The target is a DUF6504 domain-containing protein from Nocardiopsaceae.

Target sequence: MYGAPVTVRAHEGRPERFVWEGRAYTVHRIFDQWASVRSDHAPVRGGTVPKRWFWRVEAGAEGDRGVYELTHDLPSGQWTLVKV

Starting antibody Fv, with heavy (HC) and light (LC) chains each numbered sequentially: VH: QVQLVQSGAEVKKPGASVKVSCKASGYTFLNYNIHWVRQAPGQGLEWMGTILVKYGLTNYAQKFQGRVSMTRDTSTSTVYMELSSLRYEDTAVYYCARNDRERIRRRRTPSAGVFEYWGQGTLVTVSS VL: QSVLTQPASVSGSPGQSITISCTGTSSDVSFLHFVSWYQQHPGKAPKLMIYEVSKRPSGVSSRFSGSKSGNTASLTISGLQAEDEADYYCFSSADITNKVFGGGTKLTVL

Predicted structure:
């Protein structure tokens, strides 16, 4: 698993803010979202709910803006971040 | 082999609704988003919206909010796009397209519109 | 809100190289991070030629390449051939409710 752990505030499942390396970021746009699924032979036990959401966002801290990918692991509740 | 086969051409009057189907085959239907794109005669491509097929979640272009509905039937591997309150300017070829970028190396990277597979298009004509 | 601006037409002779531009009009530079390019012949569905700025899907000729500089993405076609005559569209996402095709460029091979 790539990416750094981050704390994320979400509204209705959508990331709105996150803290990374001591700086608070505001999500300004969500370019895309994706959910990983297990293979179709195994999804019944957990297949009605995604295990992991991926988010590609524009976000910034103090005027800076960049492109970030956020991953939300639903079983653990953990979020991770990769700067693009 | 991946295929998206759309329903046939339609002629509608202003104010009516149209529902276009897109039947998917050759892949695991629930693993991919489907987008709808239209093209008026002699004009460019216009994105209409996305359905996350597994969960039925949708994101519509602002222009179509309130007039478009995208749904799916998982038992038939089919997505539908319904456009209501039709106007003459809604005359177009309507395409479904699969969003194909799911992976780079071992990560799943969301993609902003990598449409490798398209349906054949459905002409919808709005006329009196 | 962002509009992708393409020239309405470009032309070239067989064997030459041509470039089609796609310029964003956004106050931020992230709009073009994941540009894709589509070729469309008359009466046909669009065909993906380039994704993620510069990547080529399997089966697309290496004569097609993509790049980005600042707020402009470019599609370059080298060794121009008659079958390259088509309409070309760039595409990118401003947000999940605002995904945008450029206005399209008609390429004529003379």
């Amino acid at each position: 698993m790539y990416g750094a752990p981050v704390t994320v505030r979400a509204h209705e499942g959508r990331p709105e803010r996150f803290v990374w390396e001591g700086r608070a970021y505001t999500v300004h746009r969500i370019f895309d979202q994706w959910a990983s699924v297990r293979s179709d032979h195994a999804p019944v036990r957990g297949g009605t709910v995604p295990k992991r959401w991926f988010w590609r966002v524009e976000a910034g801290a103090e005027g800076d803006r960049g492109v970030y990918e956020l991953t939300h692991d639903l079983p653990s509740g953990q979020w991770t971040l990769v700067k693009v | 082999q991946v295929q998206l086969v759309q329903s046939g051409a339609e002629v509608k009057k202003p104010g009516a609704s149209v529902k276009v189907s897109c039947k998917a085959s050759g892949y695991t239907f629930l693993n991919y988003n489907i987008h709808w794109v239209r093209q008026a005669p002699g004009q460019g491509l216009e994105w209409m919206g996305t359905i996350l097929v597994k969960y039925g979640l949708t994101n519509y272009a602002q222009k179509f909010q309130g007039r478009v509905s995208m749904t799916r039937d998982t038992s038939t591997s089919t997505v539908y796009m319904e456009l209501s309150s039709l106007r003459y300017e809604d005359t177009a070829v309507y395409y479904c397209a699969r969003n194909d970028r799911e992976r780079i190396r071992r990560r799943r990277t969301p993609s902003a519109g990598v449409f490798e597979y398209w349906g054949q298009g459905t002409l919808v004509t709005v006329s009196s | 809100q962002s509009v992708l601006t393409q020239p309405a037409s470009v032309s070239g002779s067989p064997g030459q190289s041509i470039t089609i531009s796609c310029t964003g009009t956004s106050s931020d530079v992230s709009f073009l991070h994941f540009v894709s390019w589509y070729q469309q012949h008359p009466g046909k569905a669009p065909k993906l030629m380039i994704y993620e700025v510069s990547k080529r899907p399997s089966g697309v000729s290496s004569r097609f390449s993509g790049s980005k500089s600042g707020n402009t993405a470019s599609l370059t076609i080298s060794g121009l051939q008659a079958e390259d005559e088509a309409d070309y569209y760039c595409f990118s996402s401003a947000d999940i409710t605002n995904k945008v095709f450029g206005g399209g460029t008609k390429l004529t091979v003379l």

Every structure and binding outcome here comes from a computed prediction of the interface, not from measurement.

What happens when the starting antibody, our first parent sequence, receives HC P110S, LC S93G and LC I96A?

Prediction: The edits are expected to be severely damaging. In the parent sequence, HC P110 rests on target W34 and F54, and LC S93 hydrogen-bonds to the backbone of target F31. LC I96 packs against target I30 and D32 and shares a backbone hydrogen bond with I30. The mutant cannot be placed reliably, so lost packing is only a plausible explanation.

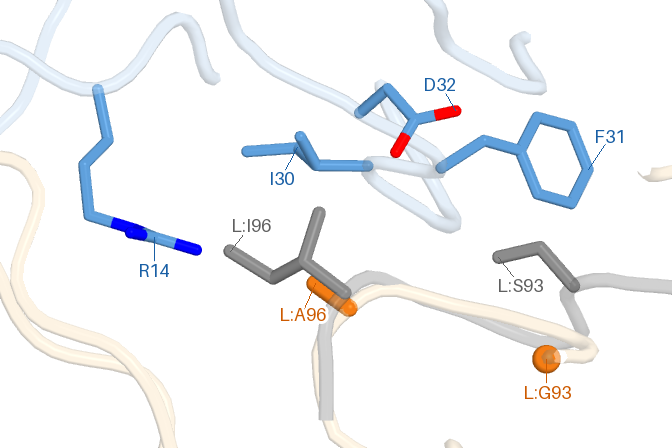
LC I96A and S93G near target I30, F31 and D32, with old side chains gray, new ones orange and target residues blue. Only one of the repeated predictions is pictured each time, with dashes for its possible hydrogen bonds; the text goes by what most predictions agree on, which may be fewer bonds.

How does LC F34W fare together with LC K99T?

Prediction: This pair is predicted to impair binding. LC F34 in CDR-L1 lies against target R56 and V84, while LC K99 in CDR-L3 hydrogen-bonds to the target F31 backbone. Tryptophan needs more room and threonine has less reach, but the mutant's pose is too uncertain to show which matters.

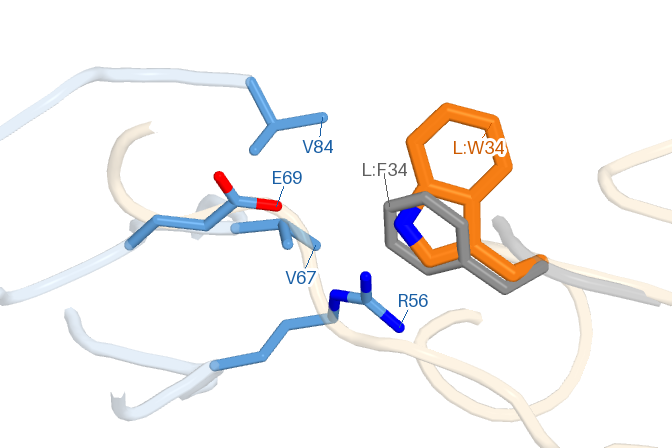
LC F34W laid onto the parent sequence's pose, near target R56, V67, E69 and V84.

What about HC N59D with HC A112R?

Prediction: A weaker binder is expected. HC N59 only grazes target R14 and Q33, and HC A112 hydrogen-bonds through its backbone to target D32. The new charges look complementary to R14 and D32, yet no dependable pose emerges. Nearby opposite charges help only if the side chains fit.

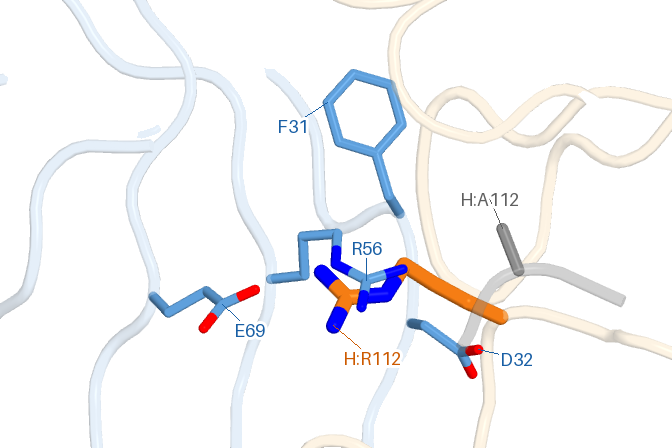
HC A112R laid onto the parent sequence's pose, near target F31, D32, R56 and E69.

Suppose we combine HC P110Y, LC D95M and LC I96M?

Prediction: Binding is predicted to be greatly impaired. The edits replace the proline against target W34 and F54, the aspartate against target R29, and the isoleucine against target I30 and D32. The mutant's placement is unresolved. Both mutants that change HC 110 and LC 96 together do badly, which leaves either position suspect.

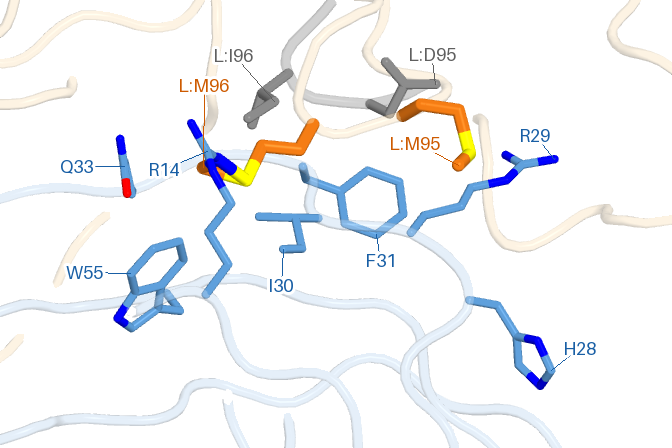
LC I96M and D95M near target R29, I30 and F31.

What do HC Y55F and LC A94F do?

Prediction: They are predicted to be advantageous, and this mutant becomes the parent sequence. HC Y55 in CDR-H2 touches target A35, V49 and P50; phenylalanine keeps those contacts and adds S36, V37 and T48. This largely nonpolar patch may suit a ring without a hydroxyl. LC 94, previously just brushing target R29 and F31, now makes a backbone hydrogen bond to R29. Either edit could supply the gain.

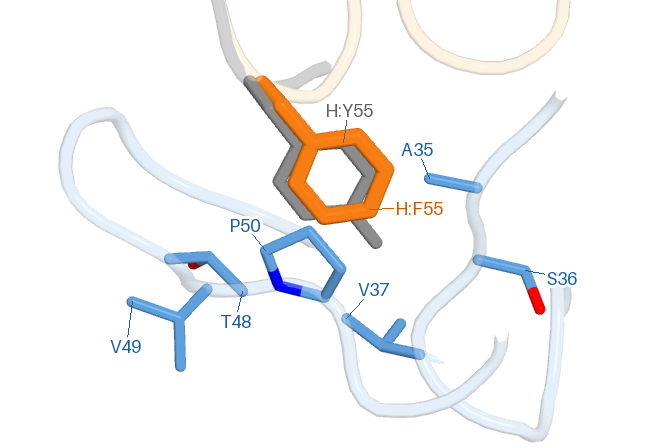
HC Y55F, with the old binder laid onto the new pose, near target A35, S36, V37 and P50.

What follows from HC K54L alone?

Prediction: The mutant is expected to be a much stronger binder, and it is our new parent sequence. The lysine lies against target V44, whereas leucine settles against target A35, S36 and K51 as the antibody shifts. HC N31 and N33 gain hydrogen bonds to the backbones of target V37 and Q33, respectively, although HC F55 gives up some packing. Leucine probably fits because it covers this strand without bringing a positive charge beside target K51.

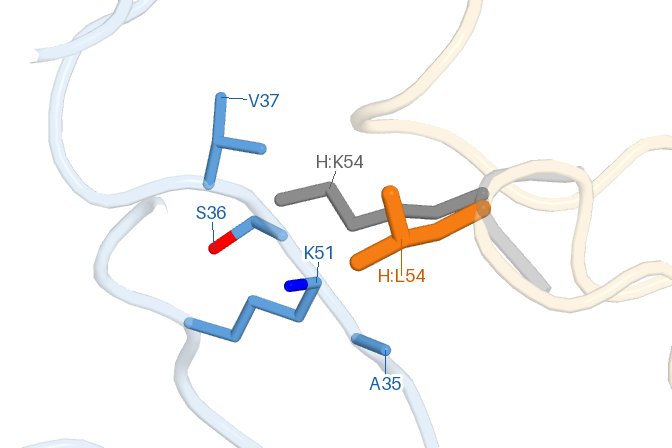
HC K54L, with the old binder laid onto the new pose, near target A35, S36, V37 and K51.

How does CDR-L1 respond to LC S30T and LC F31D?

Prediction: The pair is predicted to be highly damaging. LC S30 hydrogen-bonds to target E58, and LC F31 skims the target's own F31; neither replacement holds a lasting contact. The antibody moves, gaining hydrogen bonds to target R14 but losing those from HC N31 and N33. The new aspartate may be unwelcome in a loop so near target E58, though its effect is not isolated.

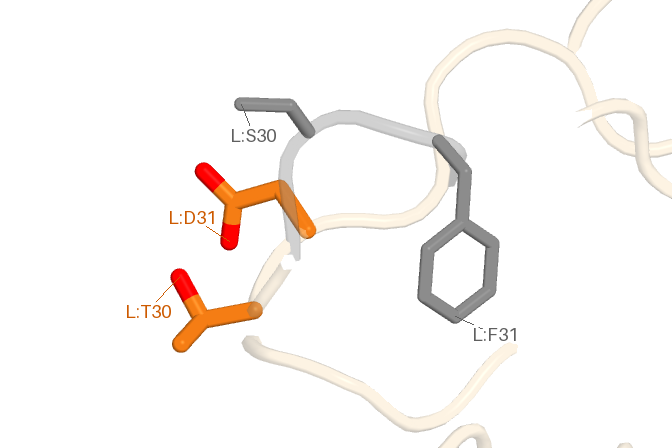
LC S30T and F31D, with the old binder laid onto the new pose and no target residue close enough to draw.

And if the edits are HC S111Y and LC S30V?

Prediction: These are predicted to be tolerated, with no real change, so the parent sequence stays. HC S111 lightly touches target W34 and R56, and tyrosine packs against R56. LC V30 trades the hydrogen bond to target E58 for packing on target F31. That bond therefore seems dispensable, at least when other contacts replace it.

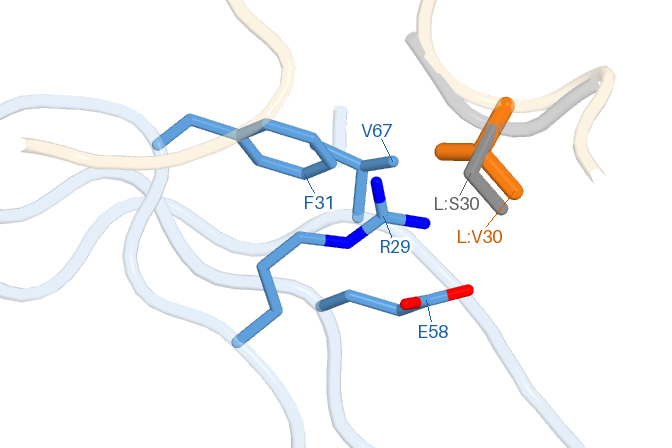
LC S30V near target R29, F31, E58 and V67.

What is the effect of HC L57D?

Prediction: This single edit is predicted to impair binding. HC L57 in CDR-H2 lies against target W53, which aspartate scarcely reaches, and HC A112 also loses its packing on target D32. A tryptophan's broad ring is likely better served by a hydrophobic neighbour than by a short, charged one that prefers water.

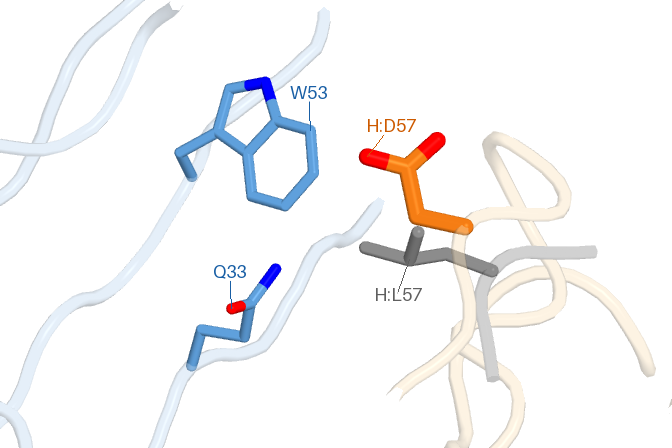
HC L57D near target Q33 and W53.

Where do HC N31L and LC F34Y take us?

Prediction: They are expected to give a weaker binder. HC N31 packs on target S36 and hydrogen-bonds to the V37 backbone; leucine cannot make that side-chain bond and touches target V44 instead. LC F34 rests on target R56 and V67, but tyrosine finds no stable partner. The pose shifts, and HC N33 loses its hold on target Q33 and W34. Either edit could start that movement.

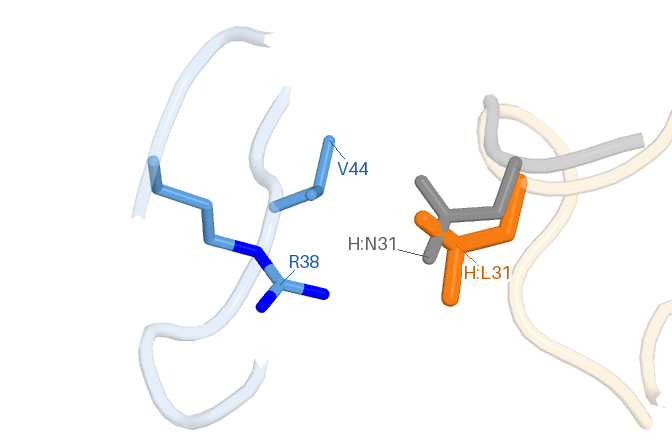
HC N31L, with the old binder laid onto the new pose, near target R38 and V44.

What comes of HC L52I, LC F31S and LC I96V?

Prediction: Together they are predicted to improve binding, and all three enter the parent sequence. HC I52 keeps leucine's packing on target Q33, W34 and W53. LC V96 likewise preserves the packing on target I30 and D32 and the backbone bond to I30. LC S31 replaces a glancing contact with target F31 by a hydrogen bond to target R29, while LC D95 stops packing on R29. The new bond is a plausible source of the gain, but no mutant tests it alone.

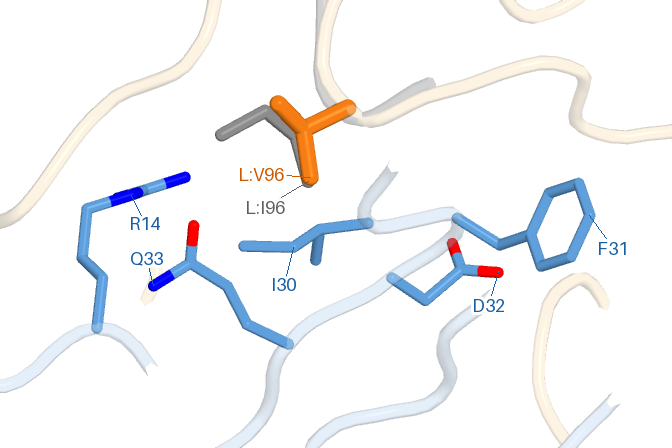
LC I96V near target I30, F31 and D32.

What does HC P110R do by itself?

Prediction: The edit is predicted to be tolerated, leaving binding about level, and is not carried forward. By now HC P110 in CDR-H3 only brushes target E69. Arginine forms a salt bridge there, while HC A112 loses its packing on target D32, and the two may cancel. Proline is evidently not essential in this pose, though it may have mattered in the starting one.

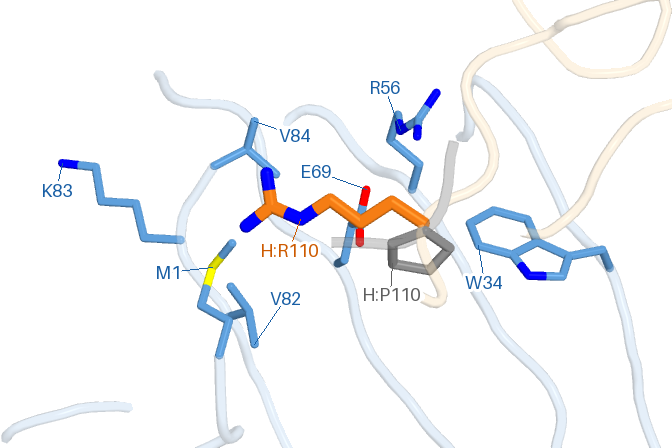
HC P110R near target W34, R56 and E69.

How about HC N31L with HC R108I and LC H33V?

Prediction: The combination is predicted to be damaging. HC L31 packs on target V37 but forfeits asparagine's hydrogen bonds to the V37 backbone and to target D40. HC 108 leaves target Y2 and hardly reaches target F54, while LC 33 keeps its contact with target V67. Both mutants carrying HC N31L fall behind, suggesting that this site wants a polar side chain, although both carry other edits.

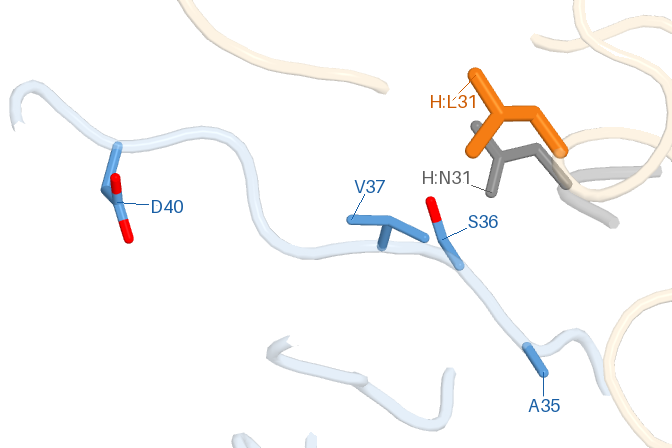
HC N31L near target A35, S36, V37 and D40.

What happens to CDR-H3 with HC R106S, S111G and F115L?

Prediction: Predicted binding is essentially unchanged, and the parent sequence is retained. HC 106 and 115 have no persistent target contact before or after, and HC 111 stays at the fringe of target W34. Neighbouring residues gain packing on target F54 and backbone bonds to target W34 and R56, without net benefit. These three side chains appear to contribute little directly.

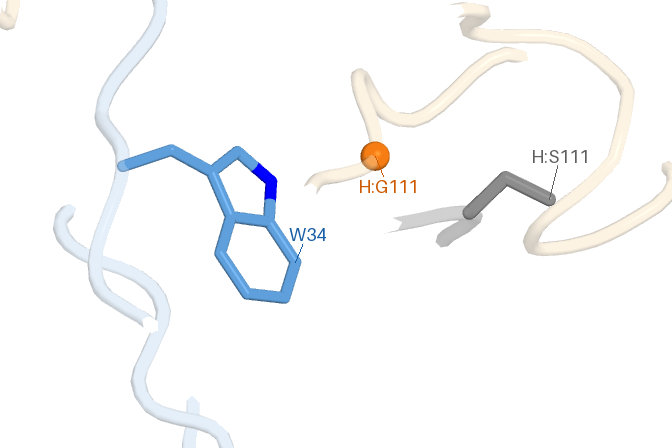
HC S111G near target W34.

What happens to CDR-L3 with LC S93R, V96G and K99S?

Prediction: This mutant is expected to be a far weaker binder. LC R93 gains a salt bridge with target D32 but loses serine's bond to the target F31 backbone. LC S99 loses lysine's links to both residues. LC G96 gives up the packing on target I30 and D32 and the backbone bond to I30. One new salt bridge apparently cannot replace this network along the strand.

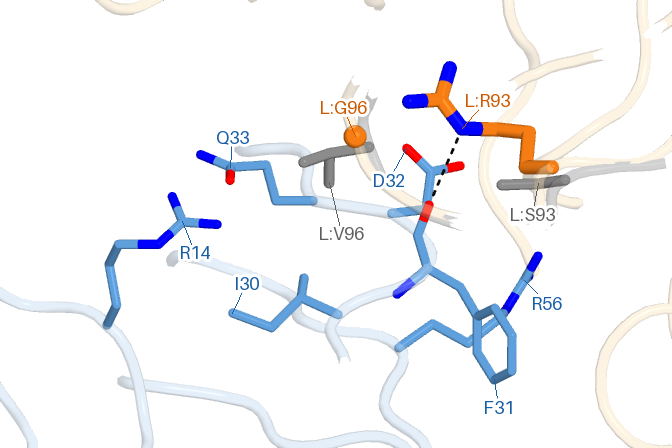
LC V96G and S93R near target I30, F31, D32 and Q33.

The best design overall carries HC L52I, K54L and Y55F with LC F31S, A94F and I96V. Its interface is modelled with confidence, and it is predicted to bind far better than the starting antibody.

Final sequence: VH: QVQLVQSGAEVKKPGASVKVSCKASGYTFLNYNIHWVRQAPGQGLEWMGTIIVLFGLTNYAQKFQGRVSMTRDTSTSTVYMELSSLRYEDTAVYYCARNDRERIRRRRTPSAGVFEYWGQGTLVTVSS VL: QSVLTQPASVSGSPGQSITISCTGTSSDVSSLHFVSWYQQHPGKAPKLMIYEVSKRPSGVSSRFSGSKSGNTASLTISGLQAEDEADYYCFSSFDVTNKVFGGGTKLTVL

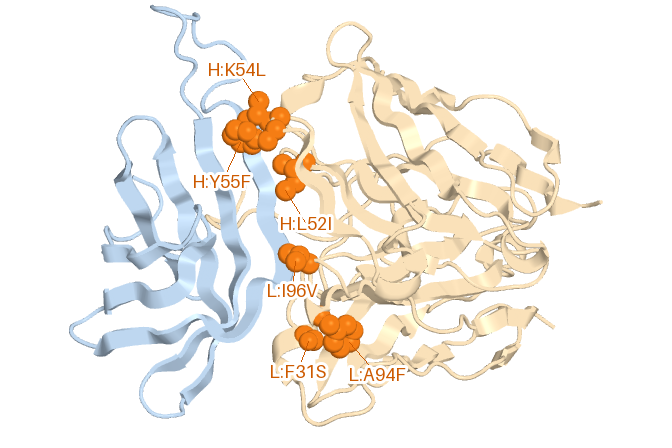
The final complex, with the target pale blue, the binder pale orange and side chains that differ from the start as orange spheres.

So what does this target want? The predictions favor a binder that follows target R29 through V37, with hydrophobic side chains at HC 52, 54, 55 and 57 covering that stretch's Q33 to V37 end, along with target K51 and W53. The clearest evidence is for leucine over lysine at HC 54 and leucine over aspartate at HC 57.

They also favor polar partners for the target's backbone: asparagine at HC 31 and 33, serine at LC 93 and lysine at LC 99, which also pairs with target D32. LC 96 does best with a branched valine or isoleucine against target I30. Target R29 is met by LC D28, LC S31 and the LC F94 backbone, and target R56 by phenylalanine at LC 34.

The predictions argue against charge at HC 54 or 57 and, less certainly because the edits came in groups, against leucine at HC 31, larger rings at LC 34, stripping back LC 96 or shortening LC 99. HC 106, 110, 111 and 115 accept some change in the later poses, but extra contacts there bring no predicted gain.